# Fitting a Nanobody to a Helix-Turn-Helix Domain

## The two chains and the site

The target is a helix-turn-helix domain protein from Planctomycetia; domains of this family commonly bind DNA. The binder is a nanobody, and residues are numbered sequentially along each chain.

Target sequence: MAEAISVPLQHGTIDCISRTEAAKRLGISVRTLDRRTVPHGPIRPIRFGRRVLFPIAELDRYVVGELAASTDGGKR

Starting nanobody: QVQLQESGGGLVQAGGSLRLSCAASGTLIEIEYMGWYRQAPGKEREFVATILPGGTTGYADSVKGRFTISRDNAKNTVYLQMNSLKPEDTAVYYCAVIDVRRRKPGYWGQGTQVTVSS

The two are predicted to dock like this:
């Protein structure tokens, strides 16, 4: 079940996915995702109740950032 | 075989506008991470803009607010609207299909020259 979860915000909602689904979306392992998640990296999850969720918009922002950083130097 | 054909480049005065087009075949742009890159003489090819599956867009800092990436899925074509052009935007502009796992382009077009005169 790889469905997004709509999390309420002050204005509207934000669509989120689980840690496992976030890793799949990015084409990386869960271990790599953890290394790239705050505090160890730039990806910023949210807490919703007892759950840690990844906004799809945040994952997309991360991809855009990696593309911008990889233009001429190669990057891990 | 994926093929990308850019058009719309040319010579324009600073402050002017151009719209680049990228007609794609061999894939559907709506399922691809599509992007525009540019290469000025003597420089490395650099990221300009991307449009992701689902329509999310992103831009290099140097072009934010001036350039807009968009697409027309029915025509299988990606666009780059370039406004408020500066001489530093002079480059060959390339359309690309991005390899998401590698975070870099997998396929390129042949490029279209944009020259911005002062």
């Amino acid at each position: 079940m790889a469905e997004a979860i709509s999390v309420p915000l002050q204005h509207g909602t934000i669509d989120c996915i689980s840690r496992t689904e976030a890793a799949k979306r990015l084409g990386i392992s869960v271990r790599t995702l953890d290394r790239r998640t705050v505090p160890h990296g730039p990806i910023r999850p949210i807490r919703f109740g007892r759950r840690v969720l990844f906004p799809i918009a945040e994952l997309d922002r991360y991809v855009v950032g990696e593309l911008a950083a990889s233009t001429d130097g190669g990057k891990r | 075989q994926v093929q990308l054909q850019e058009s719309g480049g040319g010579l324009v005065q600073a402050g002017g506008s151009l719209r680049l087009s990228c007609a794609a075949s061999g894939t559907l742009i709506e399922i691809e991470y599509m992007g525009w890159y540019r290469q000025a003489p003597g420089k490395e090819r650099e990221f300009v803009a991307t449009i992701l599956p689902g329509g999310t867009t992103g831009y290099a800092d140097s072009v934010k607010g001036r350039f807009t990436i968009s697409r027309d899925n029915a025509k299988n074509t990606v666009y780059l609207q370039m406004n408020s052009l500066k001489p530093e935007d002079t480059a060959v502009y390339y359309c690309a299909v991005i390899d998401v796992r590698r975070r870099k382009p997998g396929y390129w077009g042949q490029g279209t020259q944009v020259t911005v005169s002062s």

Every pose and every outcome below was computed by a structure prediction model; nothing was measured in a laboratory.

In the starting pose, the nanobody faced a mixed surface. The target's Val63, Leu67 and Ala68 offered nonpolar contacts, while Asp60 and Glu66 carried negative charge and Arg36 positive charge. Phe47, Thr50 and Ile98 of the nanobody lay against Leu67, Tyr33 against Val63, and Leu52 and Thr56 against Asp60. From CDR3, Arg101 met Gly27 and Arg103 reached Glu66.

## The CDR3 arginines

The first round combined asparagine in place of Ile31 (CDR1), alanine in place of Gly58 (CDR2) and alanine in place of Arg101 (CDR3). It ranked worse than the parent, which was kept. Arg101 had packed on the target's Gly27, whereas Ile31 had no steady contact and Gly58 only grazed Val64. The model settled on no reliable pose for the variant, so the loss cannot be assigned to one substitution.

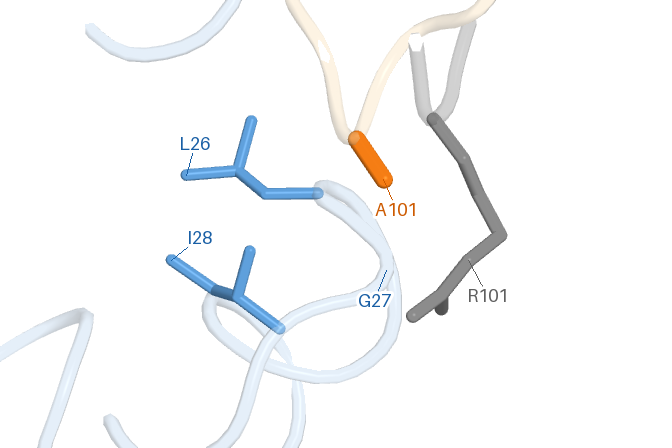
Alanine in place of Arg101, near the target's Leu26, Gly27 and Ile28; the old side chain is gray, the new one orange and the target's residues blue. These views use one predicted model apiece and draw its polar contacts as dashes; the text goes by what most predictions agree on, which may be fewer bonds.

The second round placed glycine in place of Arg103 alone. Predicted affinity fell, and the parent stayed. Arg103 had formed a salt bridge with the target's Glu66 and a hydrogen bond to the backbone of Leu26, although it also sat near the like-charged Arg36. Glycine has no side chain to replace those contacts, which probably explains the fall; no trustworthy pose emerged.

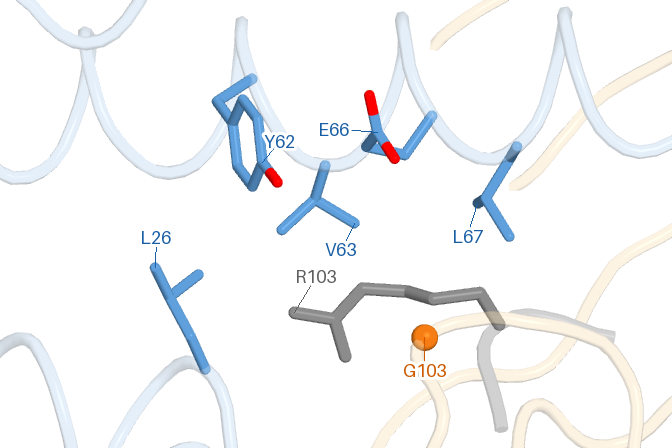
Glycine in place of Arg103, with the target's Leu26, Tyr62, Val63, Glu66 and Leu67.

Next came tyrosine in place of Leu52, asparagine in place of Arg101 and lysine in place of Arg103. This trio underperformed the parent in silico by a wide margin and was dropped. Lysine keeps the positive charge of Arg103, so charge alone was evidently not enough to rescue the combination. With no dependable new pose, the three effects cannot be separated.

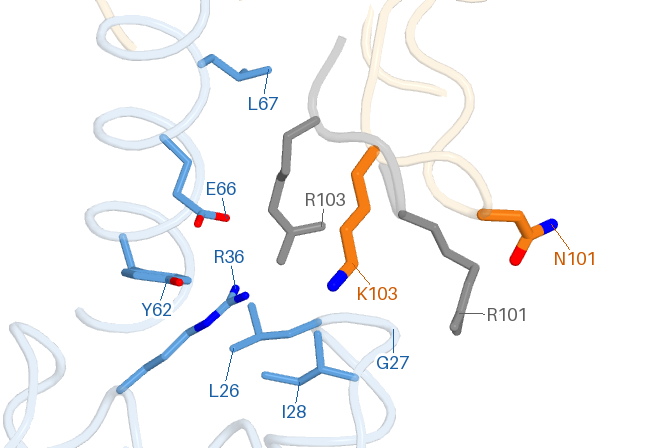
Lysine in place of Arg103 and asparagine in place of Arg101, laid onto the parent's pose near the target's Gly27, Arg36 and Glu66.

## CDR2 and the flank of CDR3

The following round joined alanine in place of Leu52, asparagine in place of Gly58 and tyrosine in place of Ile98. Predicted binding was essentially unchanged, and the parent was retained. The pose shifted: Tyr98 packed on the target's Val63 and Leu67 and hydrogen-bonded to Glu66, while Asn58 packed on Val64. Against this, Thr56 lost its hydrogen bond to Asp60, and Arg103 its bond to the Leu26 backbone. Gains and losses may have offset each other.

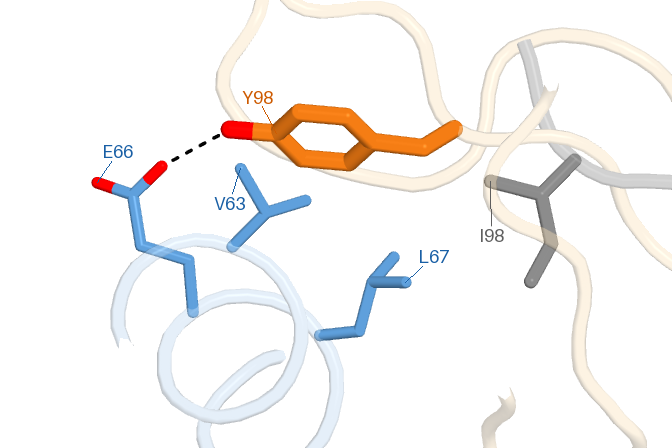
Tyrosine in place of Ile98, beside the target's Val63, Glu66 and Leu67.

Then asparagine in place of Thr50, isoleucine in place of Thr56 and isoleucine in place of Arg101 were tried together. The variant ranked worse, leaving the parent in place. Thr56 had hydrogen-bonded to the target's Asp60, an interaction that isoleucine's nonpolar side chain cannot make; this may have contributed. The model offered no firm pose to test the idea.

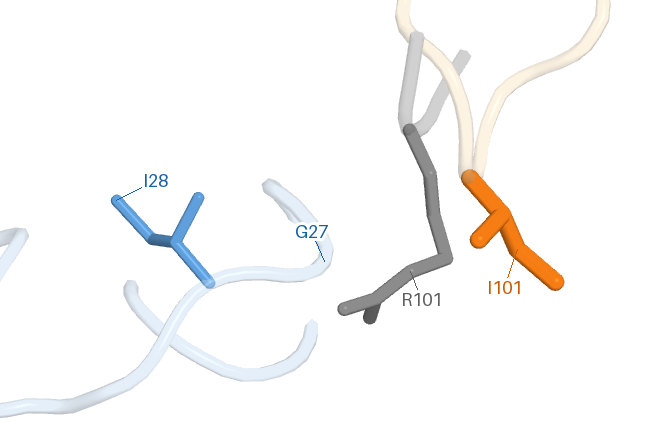
Isoleucine in place of Arg101, laid onto the parent's pose near the target's Gly27 and Ile28.

## Position 103 and its surroundings

The next round made a single substitution, valine in place of Arg103. It ranked far better and became the new parent. The salt bridge to the target's Glu66 disappeared, but so did the nearby like charge of Arg36. Val103 instead packed on Tyr62, Val63, Glu66 and Leu67. A compact nonpolar side chain seems to suit this largely nonpolar patch better than a charged one, or than none at all.

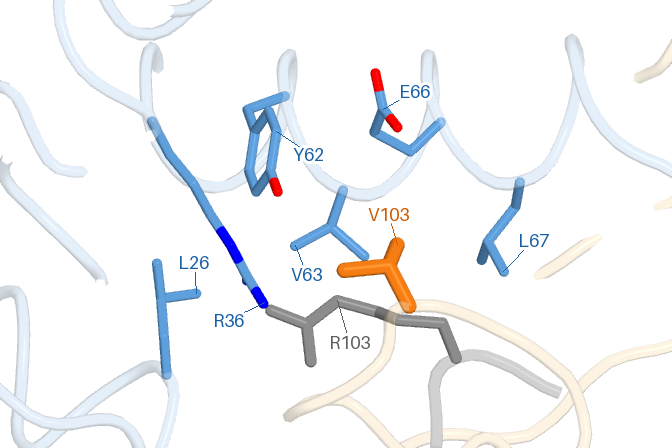
Valine in place of Arg103, among the target's Tyr62, Val63, Glu66 and Leu67.

On that parent, arginine in place of Thr56, leucine in place of Val100 and alanine in place of Arg101 were combined. The trio outperformed it in silico, and all three were carried forward. Arg56 formed a salt bridge with the target's Asp60 and packed on Ile56; Leu100 kept Leu26 and added Val63. Ala101 gave up Gly27 but kept its backbone hydrogen bond to Arg36. The new opposite-charge pairing at Asp60 may have helped, though the gain belongs to the set.

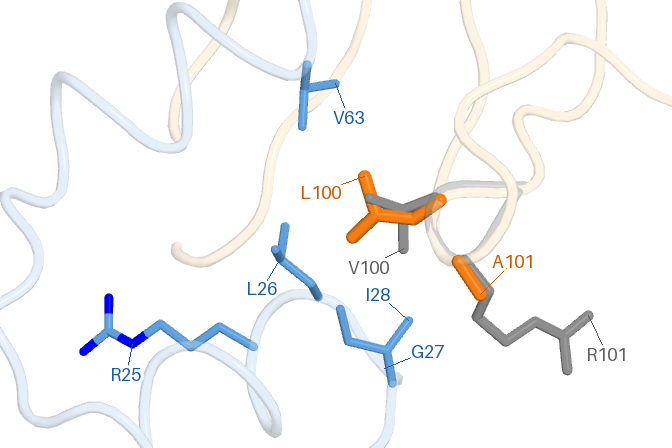
Alanine in place of Arg101 and leucine in place of Val100, near the target's Leu26, Gly27 and Val63.

## The CDR2 floor and the neighboring loops

Tryptophan in place of Thr50 was tested alone. Predicted affinity fell sharply, so the parent was kept. Thr50 had packed on the target's Leu67. Tryptophan is much larger and probably could not be accommodated there, but no reliable pose was available to show how.

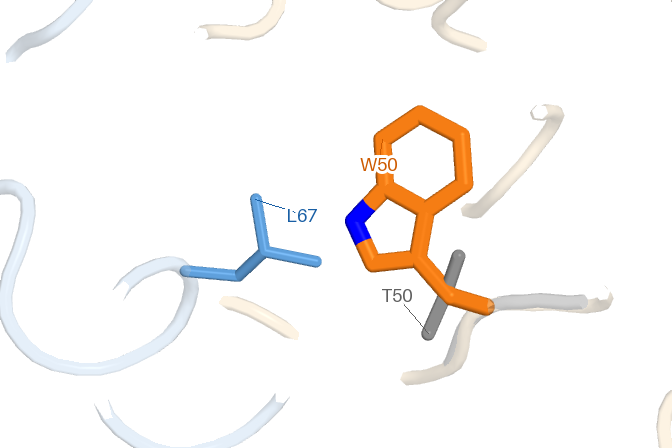
Tryptophan in place of Thr50, laid onto the parent's pose beside the target's Leu67.

The next set was histidine in place of Tyr33, phenylalanine in place of Tyr59 and glycine in place of Ala101. Predicted binding was reduced, and the parent stayed. His33 lost a faint touch on the target's Arg25, and Phe59 grazed Val64 just as Tyr59 had. Gly101 even added a backbone-to-backbone hydrogen bond with Leu26. The contacts do not explain the loss.

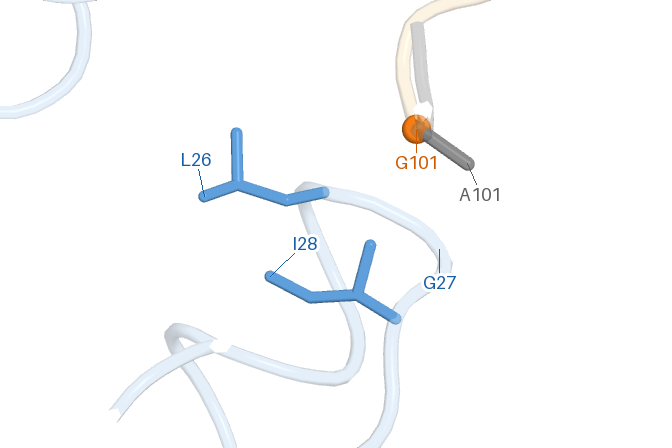
Glycine in place of Ala101, near the target's Leu26, Gly27 and Ile28.

Asparagine in place of Leu52, methionine in place of Tyr59 and isoleucine in place of Leu100 followed. The variant ranked level with the parent, which was retained. Asn52 lost the packing on the target's Val63 and merely brushed Asp60, while Ile100 kept both Leu26 and Val63. Elsewhere, Tyr33 packed on Val63 and Glu44 hydrogen-bonded to Thr71, which may have compensated.

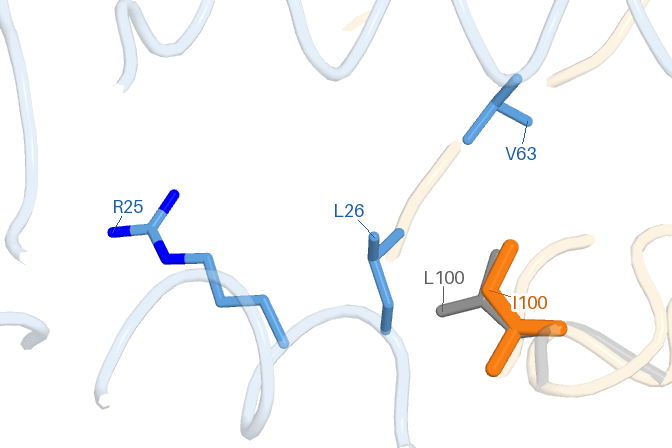
Isoleucine in place of Leu100, with the target's Arg25, Leu26 and Val63.

## CDR1 and its partners

Glycine in place of Ile31 was then tried alone. It ranked far worse, and the parent held. Neither residue made steady contact with the target. Leu52 lost its packing on Val63, yet Tyr33 gained that residue and Trp108 gained Gly73. So large a fall is not accounted for by these contacts.

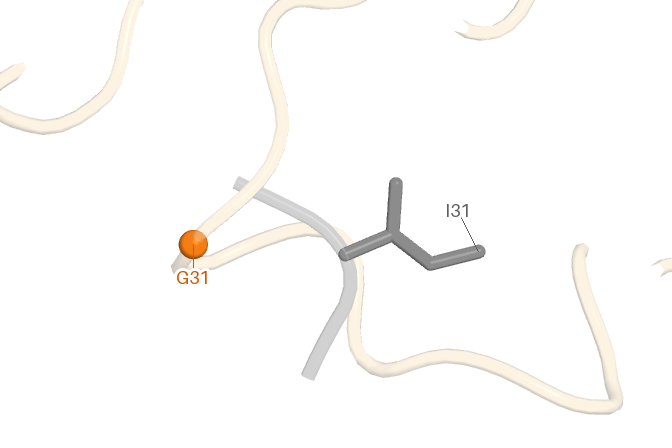
Glycine in place of Ile31, with the old binder laid onto the new pose; no target residue lies close enough to be drawn.

Another round combined phenylalanine in place of Tyr33, glycine in place of Arg56 and valine in place of Gly58. The combination underperformed badly in silico, and the parent was kept. Gly56 cannot provide the charge with which Arg56 paired with the target's Asp60, a likely part of the loss. Without a credible pose, the shares of the other two remain unknown.

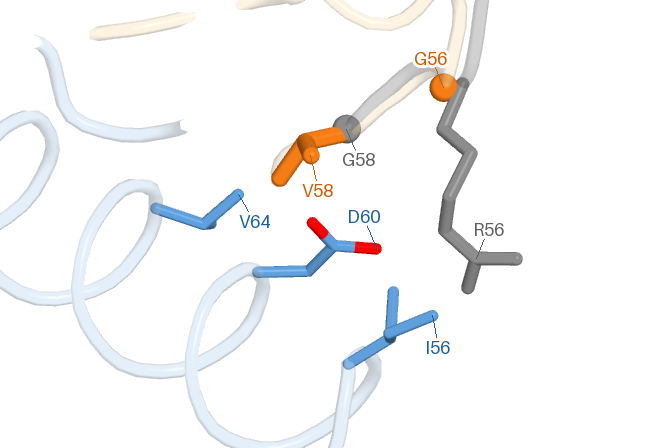
Glycine in place of Arg56 and valine in place of Gly58, laid onto the parent's pose near the target's Ile56, Asp60 and Val64.

Aspartate in place of Ile31, threonine in place of Arg56 and arginine in place of Val103 came next. Predicted affinity dropped steeply, and none was carried forward. Arg103 regained the salt bridge with the target's Glu66 but gave up the packing on Tyr62, Val63 and Leu67, and again faced Arg36. Thr56 kept only a hydrogen bond and packing at Asp60. Losing nonpolar contact at 103 plausibly hurt, alongside the other changes.

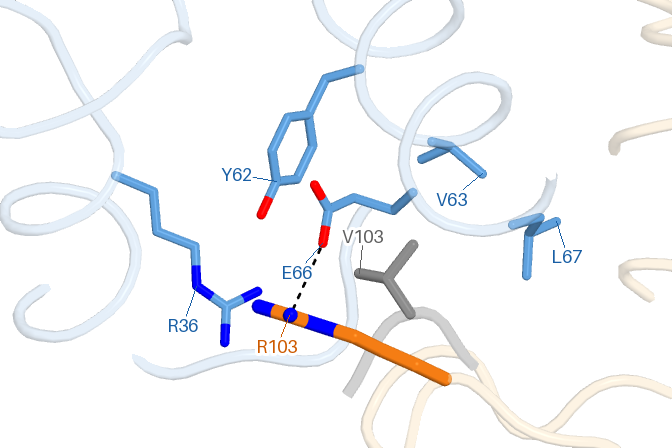
Arginine in place of Val103, among the target's Arg36, Tyr62, Val63, Glu66 and Leu67.

The next trio was isoleucine in place of Tyr33, alanine in place of Pro53 and alanine in place of Ile98. It ranked far below the parent, which remained. Ile98 had packed on the target's Leu67, and the smaller alanine offers less nonpolar surface there, a possible contributor. Tyr33 and Pro53 had only brushed Arg25. The variant yielded no pose worth reading.

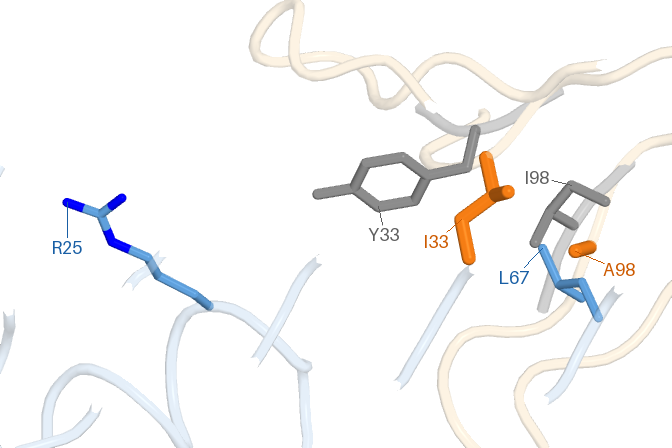
Isoleucine in place of Tyr33 and alanine in place of Ile98, laid onto the parent's pose near the target's Arg25 and Leu67.

## Positions 52, 50 and 56

Tyrosine in place of Leu52 was now tested by itself. Predicted binding was greatly reduced, and the parent stayed. Tyr52 still packed on the target's Asp60 and Val63 and even gained a hydrogen bond to the Asp60 backbone. The contacts therefore do not reveal the cause, though the bulkier aromatic side chain may fit poorly.

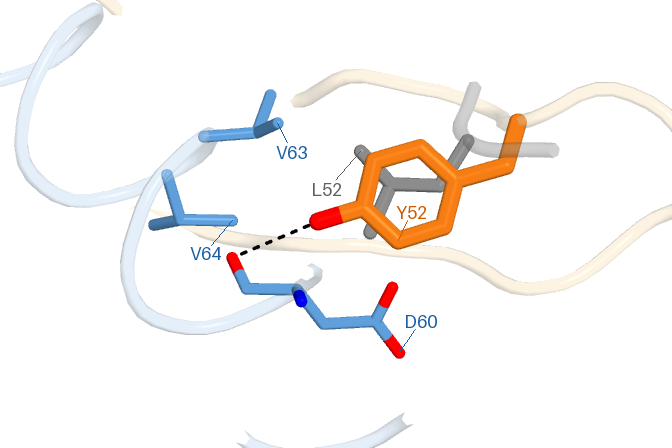
Tyrosine in place of Leu52, beside the target's Asp60, Val63 and Val64.

Aspartate in place of Ile29, glycine in place of Ile31 and methionine in place of Thr50 were introduced together. The set ranked better, and all three entered the new parent. Residues 29 and 31 made no steady target contact before or after, while Met50 only lightly touched Val63 and Leu67. The contacts leave the gain unexplained. Since Gly31 alone had fared far worse, its effect must depend on its companions.

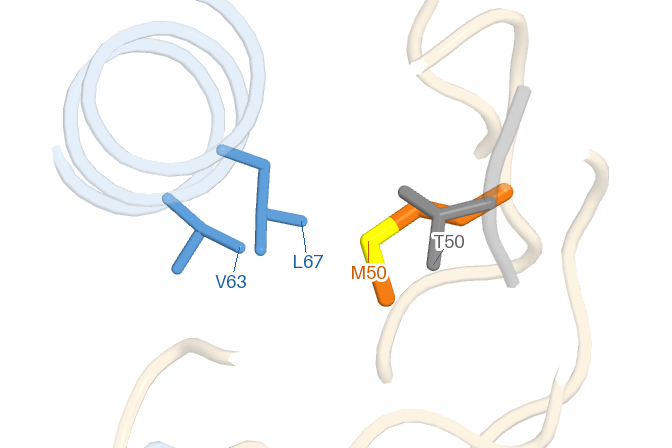
Methionine in place of Thr50, near the target's Val63 and Leu67.

Threonine in place of Arg56, alanine in place of Gly58 and methionine in place of Tyr59 were then combined. This variant ranked far worse, and the parent was kept. Thr56 hydrogen-bonded to the target's Arg25 but lost the salt bridge with Asp60, probably a costly exchange. Phe47 also lost Ala68, and Leu52 lost Val63. Residues 58 and 59 still only grazed Val64.

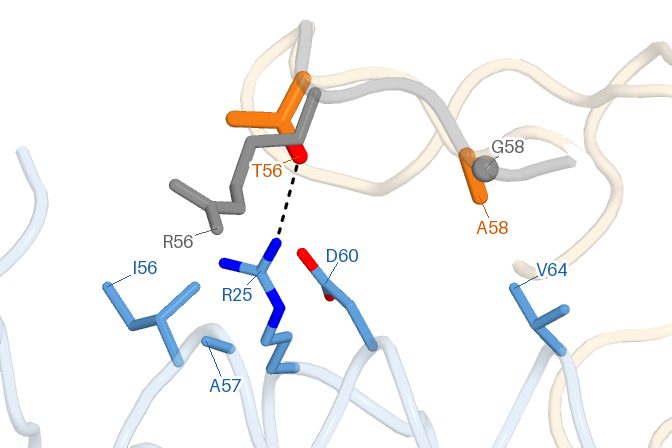
Threonine in place of Arg56 and alanine in place of Gly58, near the target's Arg25, Ile56, Asp60 and Val64.

The overall best was thus the parent carrying Asp29, Gly31, Met50, Arg56, Leu100, Ala101 and Val103. It ranked far better than the starting design, with a confidently predicted interface.

Final nanobody: QVQLQESGGGLVQAGGSLRLSCAASGTLDEGEYMGWYRQAPGKEREFVAMILPGGRTGYADSVKGRFTISRDNAKNTVYLQMNSLKPEDTAVYYCAVIDLARVKPGYWGQGTQVTVSS

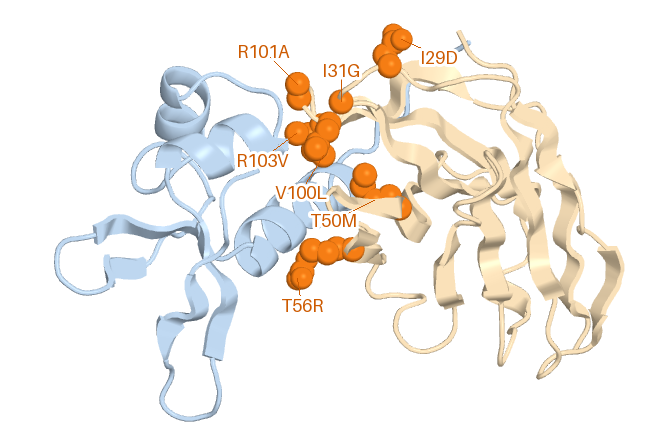
The whole final complex, with the target pale blue, the binder pale orange and the side chains that differ from the start shown as orange spheres.

## What this target wants from a binder

The predictions favor a nonpolar core with one well-placed charge. The clearest lesson is at position 103, facing the target's Tyr62, Val63, Glu66 and Leu67: valine alone brought a large gain over arginine, and glycine alone a loss. A compact nonpolar side chain is favored; reaching for Glu66 with a positive charge is not.

Around it, Ile98 and Leu100 supply nonpolar contact to Leu67, Leu26 and Val63. Tyrosine at 98 and isoleucine at 100 were tolerated in mixed sets, while alanine at 98 appeared only in a failing one. Leu52 covers Asp60 and Val63; smaller residues held level in combination, but tyrosine alone fell far. At position 50, tryptophan is best avoided, and methionine is acceptable in the final context.

Position 56 favors arginine, paired with Asp60. Every set that removed it ranked far worse, though always with other changes. At 101, alanine serves while the backbone bonds to Arg36, but its own contribution was never isolated. Phe47 on Leu67 and Ala68, and Trp108 on Gly73 and Gly74, complete the predicted interface, though neither was varied.

CDR1 calls for caution: changes at 31 mattered without steady target contact, and their effect depended on the rest of the design.